A nanobody against a YcgL domain-containing protein

The starting design was a 115-residue nanobody (VHH) modelled against the strands and adjoining loops of a YcgL domain-containing protein.

Target sequence: MQREEIKTKQAQGASFDTHIIANPANPREWIVLLKKGAGTSFFLVDQQEQVESFADLNGLIEELRLLGIKGAEIHL

Starting nanobody: QLQLVESGGGLVQAGGSMRLSCAASRNITRYNVGWHRQAPGKQRELVAKILIQLKYYADSVKGRFTISRDNTKNTVYLQMNSLKVEDTAVYYCAATEVISHDTYWGQGTQVTVSS

Here is the predicted structure of the unmutated complex.
Amino acid sequence: MQREEIKTKQAQGASFDTHIIANPANPREWIVLLKKGAGTSFFLVDQQEQVESFADLNGLIEELRLLGIKGAEIHL
Amino acid sequence: QLQLVESGGGLVQAGGSMRLSCAASRNITRYNVGWHRQAPGKQRELVAKILIQLKYYADSVKGRFTISRDNTKNTVYLQMNSLKVEDTAVYYCAATEVISHDTYWGQGTQVTVSS
Repeated sequence: MQREEIKTKQAQGASFDTHIIANPANPREWIVLLKKGAGTSFFLVDQQEQVESFADLNGLIEELRLLGIKGAEIHL
Repeated sequence: QLQLVESGGGLVQAGGSMRLSCAASRNITRYNVGWHRQAPGKQRELVAKILIQLKYYADSVKGRFTISRDNTKNTVYLQMNSLKVEDTAVYYCAATEVISHDTYWGQGTQVTVSS
């Protein structure tokens, strides 16, 4: 799911359970999983539809705030 | 609940190639799926794992092994090239759900590399 879709769905009243997980390819980096309800999950992807990875956790949190996300679980 | 079945192991000469398969009983898109190996008298070690397009390899296998997945078959592959005697082990498929951390293991498949 790209950032613009997340913003649009949040503006429409969608609520996501947000999970920050380690990137298995680069374990010092983080990726974001968004879960809608009981079943459907989406990774945050870039404009090329590739899973976006973050080296800086503080920067990741600021981007989640800009998307309107109110909380997240971190999985070490 | 998630069942994993490995296949493709056997005997191969050093310098040879072999492909392992791990067939899952259901969709594995949200699982870290990987291969571990255990030689006699040694600790089990992570060899490679995959989540979506994101891949990890242990240093000992980089450039020789390739992990891939076929989502239409719920199957993960390990292509092993330039095999060495030290690659001899039982190879286990494992899948870990990224939210619950529930981990499921296959029964293992023997890989033997002769010199």

All structures and outcomes described here were computed, and none was measured. Residues are numbered sequentially along each chain, not by an antibody scheme.

CDR2 sat on a largely nonpolar patch. Its K49 lay against target P24, L51 against P24 and F43, I52 against F43 and V51, and L54 against N23, P24, I31 and V51. Binder Q53 touched target Q50 and V51 and hydrogen-bonded to Q50. In CDR3, V98 met target I21, I99 met H19 and L33, and H101 rested on H75 and hydrogen-bonded to it. From CDR1, R30 reached target S41. Each variant was made from the best design so far, the incumbent, and compared with it.

The substitution R30K in CDR1 lowered computed binding. Lysine kept the arginine's contact with target S41, added a hydrogen bond to its backbone and reached F43. In CDR3, however, H101 lost both its packing and its hydrogen bond with target H75. The positive charge at position 30 remained, and the extra local contacts brought no net benefit.

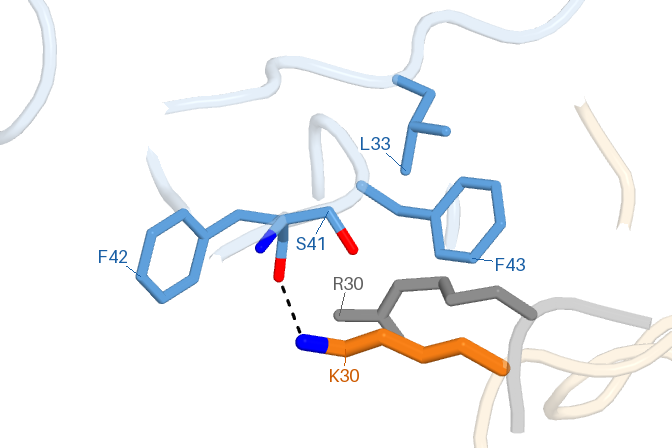
R30K beside target S41 and F43, with the old side chain in gray, the new one in orange and target residues in blue. Each close-up shows one of several predicted models, with close polar atoms joined by dashes; the text counts only contacts that most of the models share.

With L51Y in CDR2, computed binding fell steeply. Leucine had rested against target P24 and F43, whereas the tyrosine variant could not be placed reliably on the target. A space between a proline and a phenylalanine suits an aliphatic side chain, and probably could not accommodate a longer, rigid ring with a polar tip.

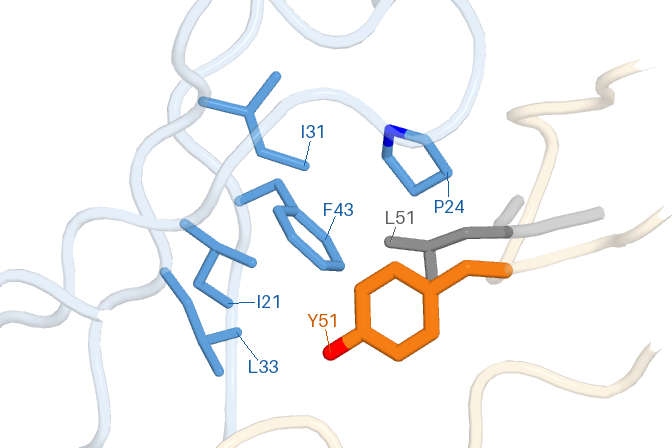
L51Y among target I21, P24, I31, L33 and F43.

L54G also sent computed binding far down. The leucine had touched target N23, P24, I31 and V51, and without it no dependable bound arrangement emerged. Glycine offers no side chain to cover this surface and makes a loop more flexible, and either effect could have contributed.

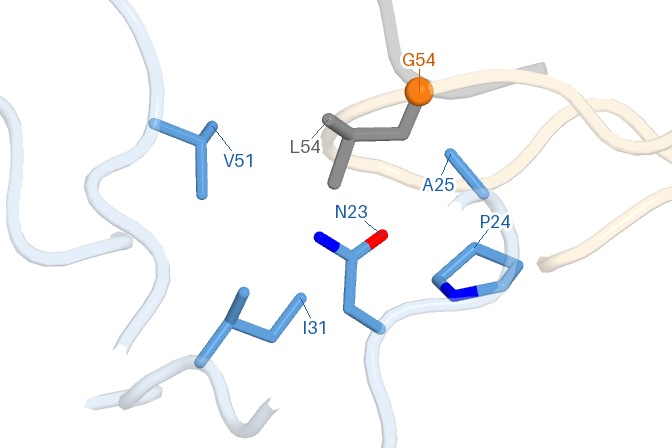
L54G laid onto the earlier design's pose, near target N23, P24, I31 and V51.

The variant Q53Y showed a large drop in computed binding. Glutamine had combined packing against target Q50 and V51 with a hydrogen bond to Q50. With tyrosine, the nanobody's position became uncertain, suggesting that a bulky ring could not stand in for the slender, flexible amide side chain. The starting design remained the incumbent.

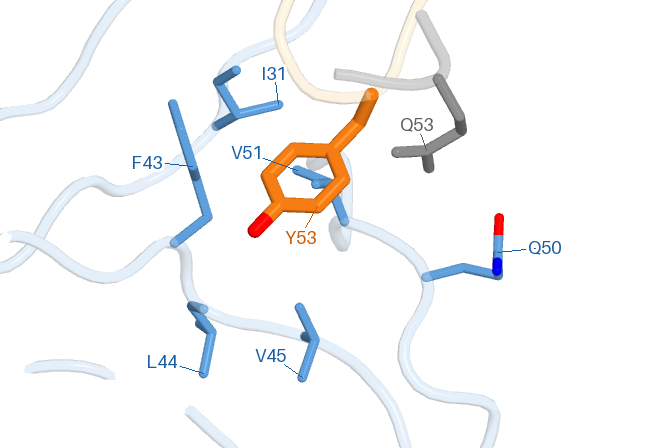
Q53Y superimposed on the earlier design's pose, with target F43, V45, Q50 and V51.

N32T in CDR1 raised computed binding, and this variant became the incumbent. Asparagine had only grazed target P24, while threonine packed against it, plausibly because its methyl group suited the nonpolar proline ring. The gain came even though binder L54 lost touch with P24 and binder H101 gave up its packing and hydrogen bond with target H75. Those H101 contacts were thus dispensable here, which cautions against blaming their loss alone for the R30K result.

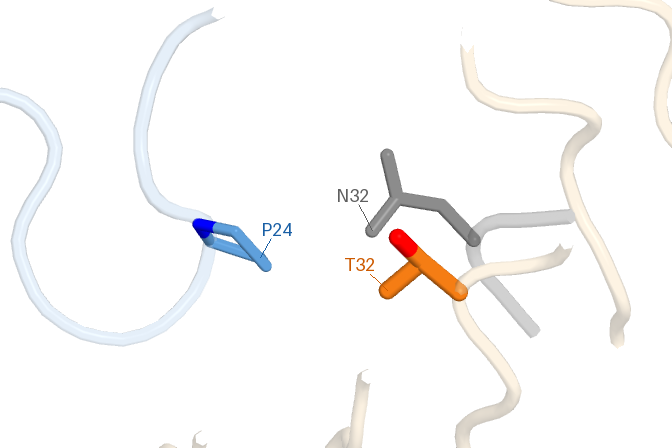
N32T next to target P24.

When L51W was made in the new incumbent, computed binding went down sharply. The leucine's fit against target P24 and F43 gave way to a complex that could not be modelled with confidence. Tryptophan is amply hydrophobic, so its size and shape were the likelier obstacles.

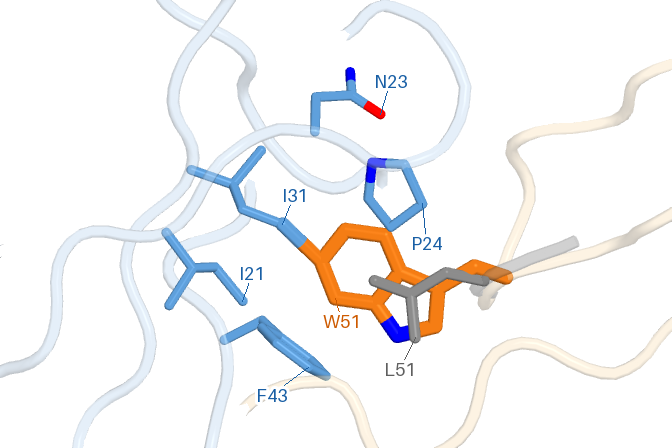
L51W with target I21, N23, P24, I31 and F43.

Q53I brought a steep fall in computed binding. In the incumbent, the glutamine still lay against target Q50 and V51, with its hydrogen bond now directed to the V51 backbone. The isoleucine variant had no reliable placement. Its side chain cannot form that bond, and together with Q53Y the result suggested that the site needed both the polarity and the shape of glutamine.

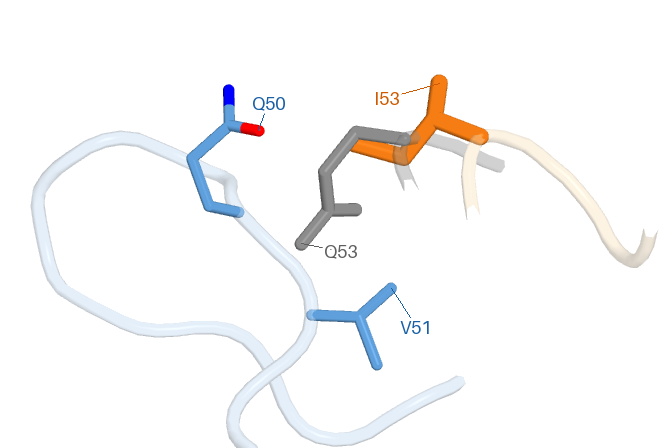
Q53I beside target Q50 and V51.

The substitution L51I cut computed binding heavily. Isoleucine touched target P24 and F43, just as leucine had. Elsewhere, binder K49 gained a hydrogen bond to the P24 backbone and binder I99 reached target I21, while binder L54 lost target N23. These contacts did not explain so large a loss. The site may have been sensitive to where the side chain branched, since isoleucine forks closer to the backbone than leucine does.

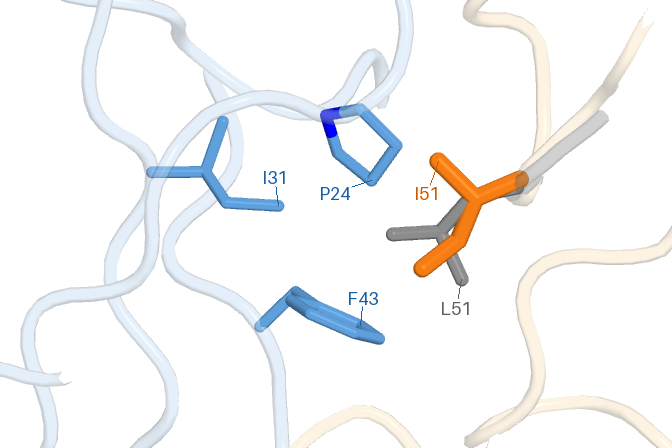
L51I with target P24, I31 and F43.

With R30I, computed binding went up, and the substitution was carried forward alongside N32T. Arginine had been hydrogen-bonded to target S41 in the incumbent, but its positive charge lay close to that of target K35. Isoleucine made only glancing contact with target L33, S41 and F43. Relief of charge repulsion was therefore a more likely source of the gain than new packing.

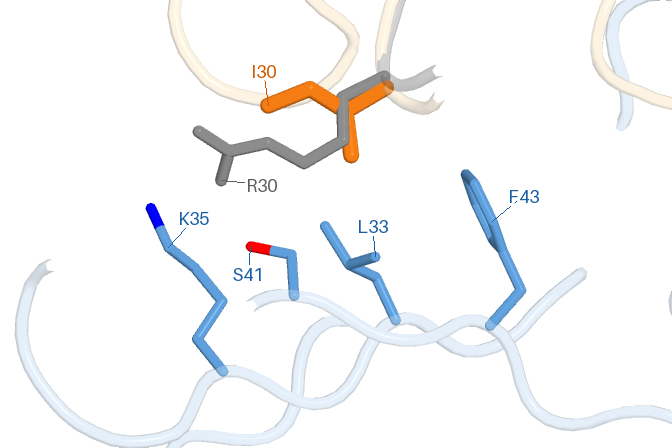
R30I near target L33, K35, S41 and F43.

I52Q in CDR2 increased computed binding and was also kept. Glutamine lay against target F43 and V51, the same partners as isoleucine, so the contacts offered no clear explanation. Its methylene groups may have supplied enough nonpolar surface while its amide was better suited to the surrounding water.

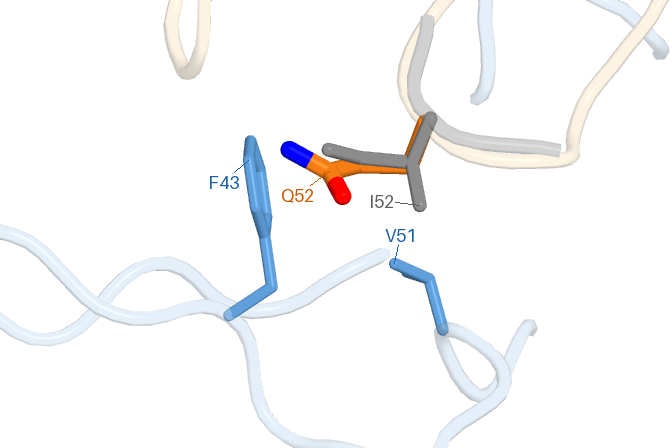
I52Q against target F43 and V51.

L51W was tried again, now in the presence of I30, T32 and Q52, and computed binding once more dropped a long way. Leucine had retained its contacts with target P24 and F43, but the tryptophan variant yielded no trustworthy complex. Changing the neighbouring residue had apparently not made room for the large ring.

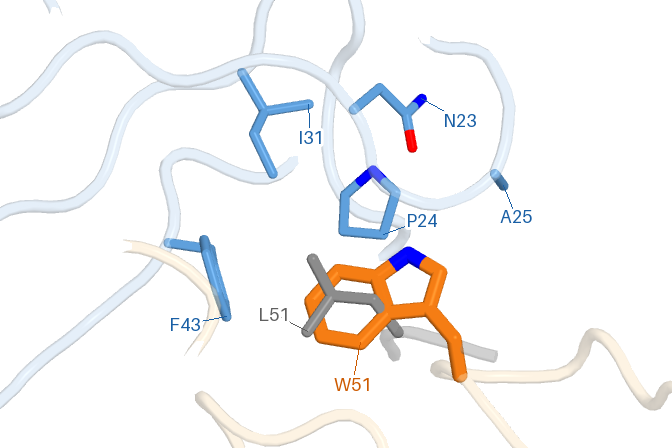
L51W near target N23, P24, A25, I31 and F43.

The variant L54Q fell far below the incumbent in computed binding. Leucine had packed against target N23, I31 and V51. Glutamine stayed on N23 and formed a hydrogen bond to it, but lost I31 and V51. The new polar interaction seemed a poor exchange for covering those hydrophobic side chains, in keeping with the result for glycine.

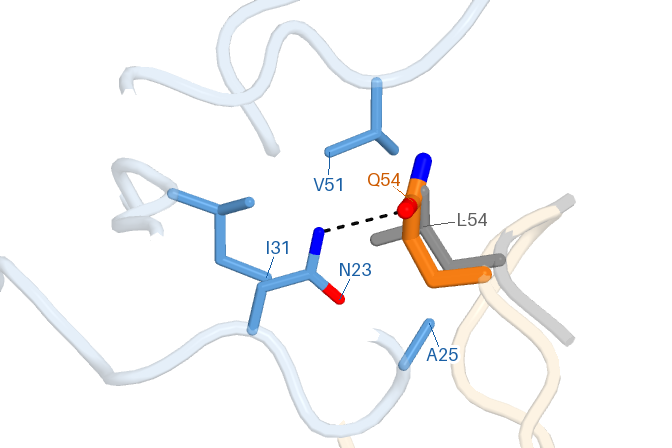
L54Q among target N23, A25, I31 and V51.

I99Y in CDR3 took computed binding down. Isoleucine had lain against target H19, L33 and H75 in the incumbent. Tyrosine kept L33 and hydrogen-bonded to target K35, but no longer touched either histidine. The packing it surrendered was probably worth more than the bond it gained, and I99 stayed.

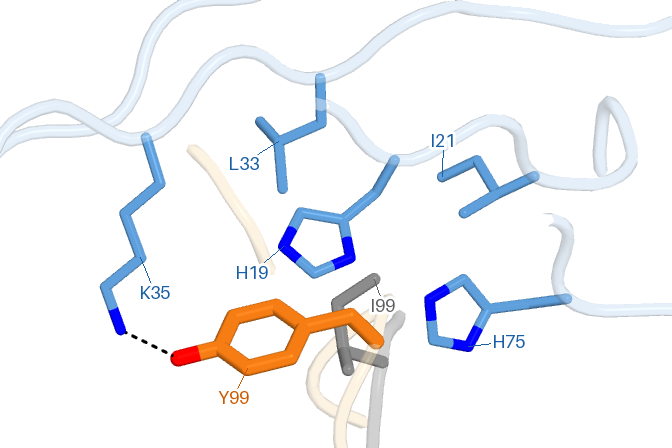
I99Y with target H19, I21, L33, K35 and H75.

After H101R in CDR3, computed binding rose, making this variant the incumbent. The histidine had by then only brushed target L76, whereas arginine formed a hydrogen bond to its backbone. The longer side chain presumably brought a donor within reach. Because L76 ends the target chain as modelled, attraction to a terminal carboxylate might also have helped.

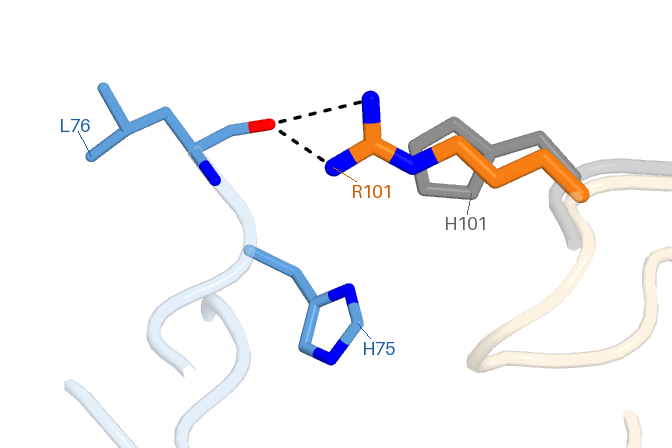
H101R beside target H75 and L76.

I30Y reduced computed binding. Isoleucine had settled against target L33 in the incumbent. Tyrosine kept that contact, extended to target S41 and F43 and hydrogen-bonded to the S41 backbone, while binder R101 gained a bond to the backbone of target H75. The added contacts did not account for the decline. As with lysine at this position, reaching F43 and the S41 backbone failed to improve the design, and the compact isoleucine was retained.

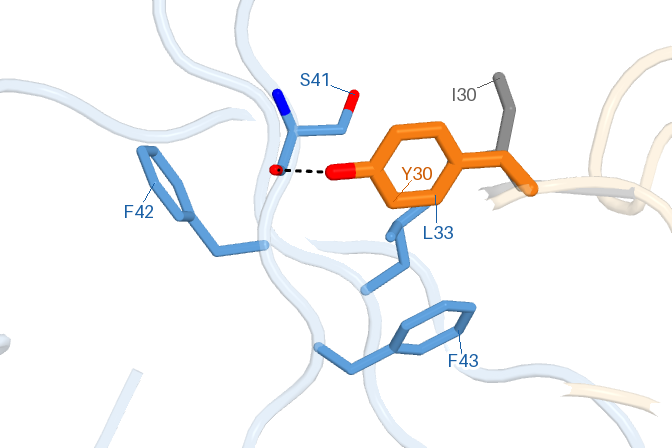
I30Y near target L33, S41, F42 and F43.

L54I left computed binding about level. Isoleucine preserved the leucine's contacts with target N23, I31 and V51 and added A25. Binder Y56 also reached A25, and binder K49 gained a hydrogen bond to the backbone of target P24. Keeping an aliphatic group over I31 and V51 appeared to be what mattered, since the additions made no evident difference. The incumbent kept L54.

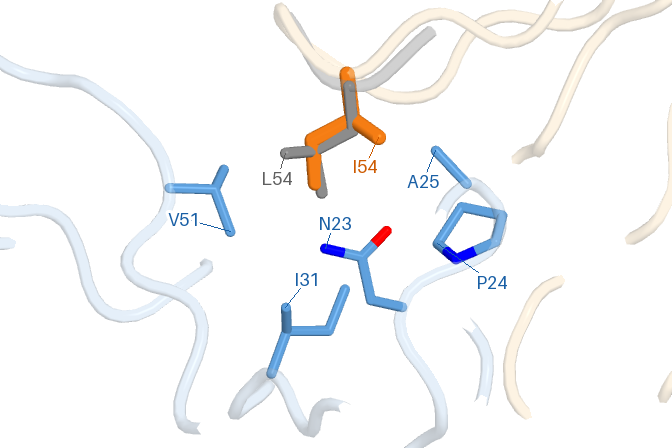
L54I among target N23, P24, A25, I31 and V51.

The best design overall carried R30I, N32T, I52Q and H101R. Its computed binding was far above that of the starting design, and its interface was predicted with confidence.

Final nanobody: QLQLVESGGGLVQAGGSMRLSCAASRNITIYTVGWHRQAPGKQRELVAKILQQLKYYADSVKGRFTISRDNTKNTVYLQMNSLKVEDTAVYYCAATEVISRDTYWGQGTQVTVSS

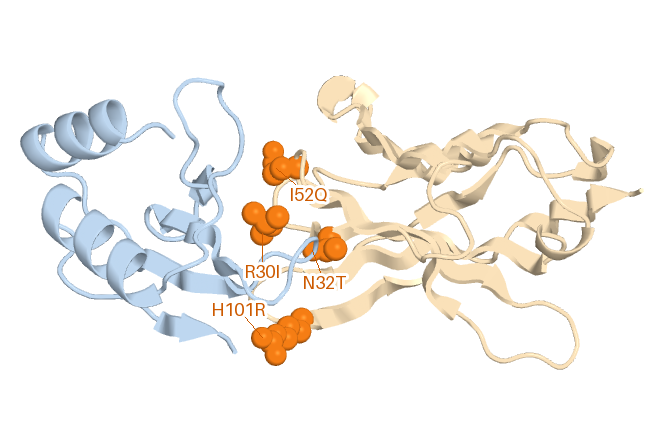
The whole final complex, with the target in pale blue, the binder in pale orange and the side chains that differ from the start as orange spheres.

Against this target, the predictions favored a closely fitted CDR2 on the patch formed by target P24, I31, F43 and V51. Binder position 51 needed leucine among the residues tried, with both aromatic rings and even isoleucine strongly disfavored. Position 54 needed an aliphatic side chain, either leucine or isoleucine, over target I31 and V51. Position 53 did best as a glutamine that could both pack and hydrogen-bond at target Q50 and V51, and position 52 preferred glutamine to isoleucine.

Around this core, the predictions favored threonine at binder position 32 against target P24, and a compact, uncharged isoleucine at 30 near target L33 and K35. In CDR3 they favored isoleucine at 99 across target H19, L33 and H75, and arginine at 101 reaching the L76 backbone. Binder K49 and V98 also made contact but were never varied. The features to avoid were positive charge beside target K35, aromatic bulk at binder positions 30, 51, 53 and 99, loss of the side chain at 54, and hydrogen bonds gained at the expense of nonpolar packing.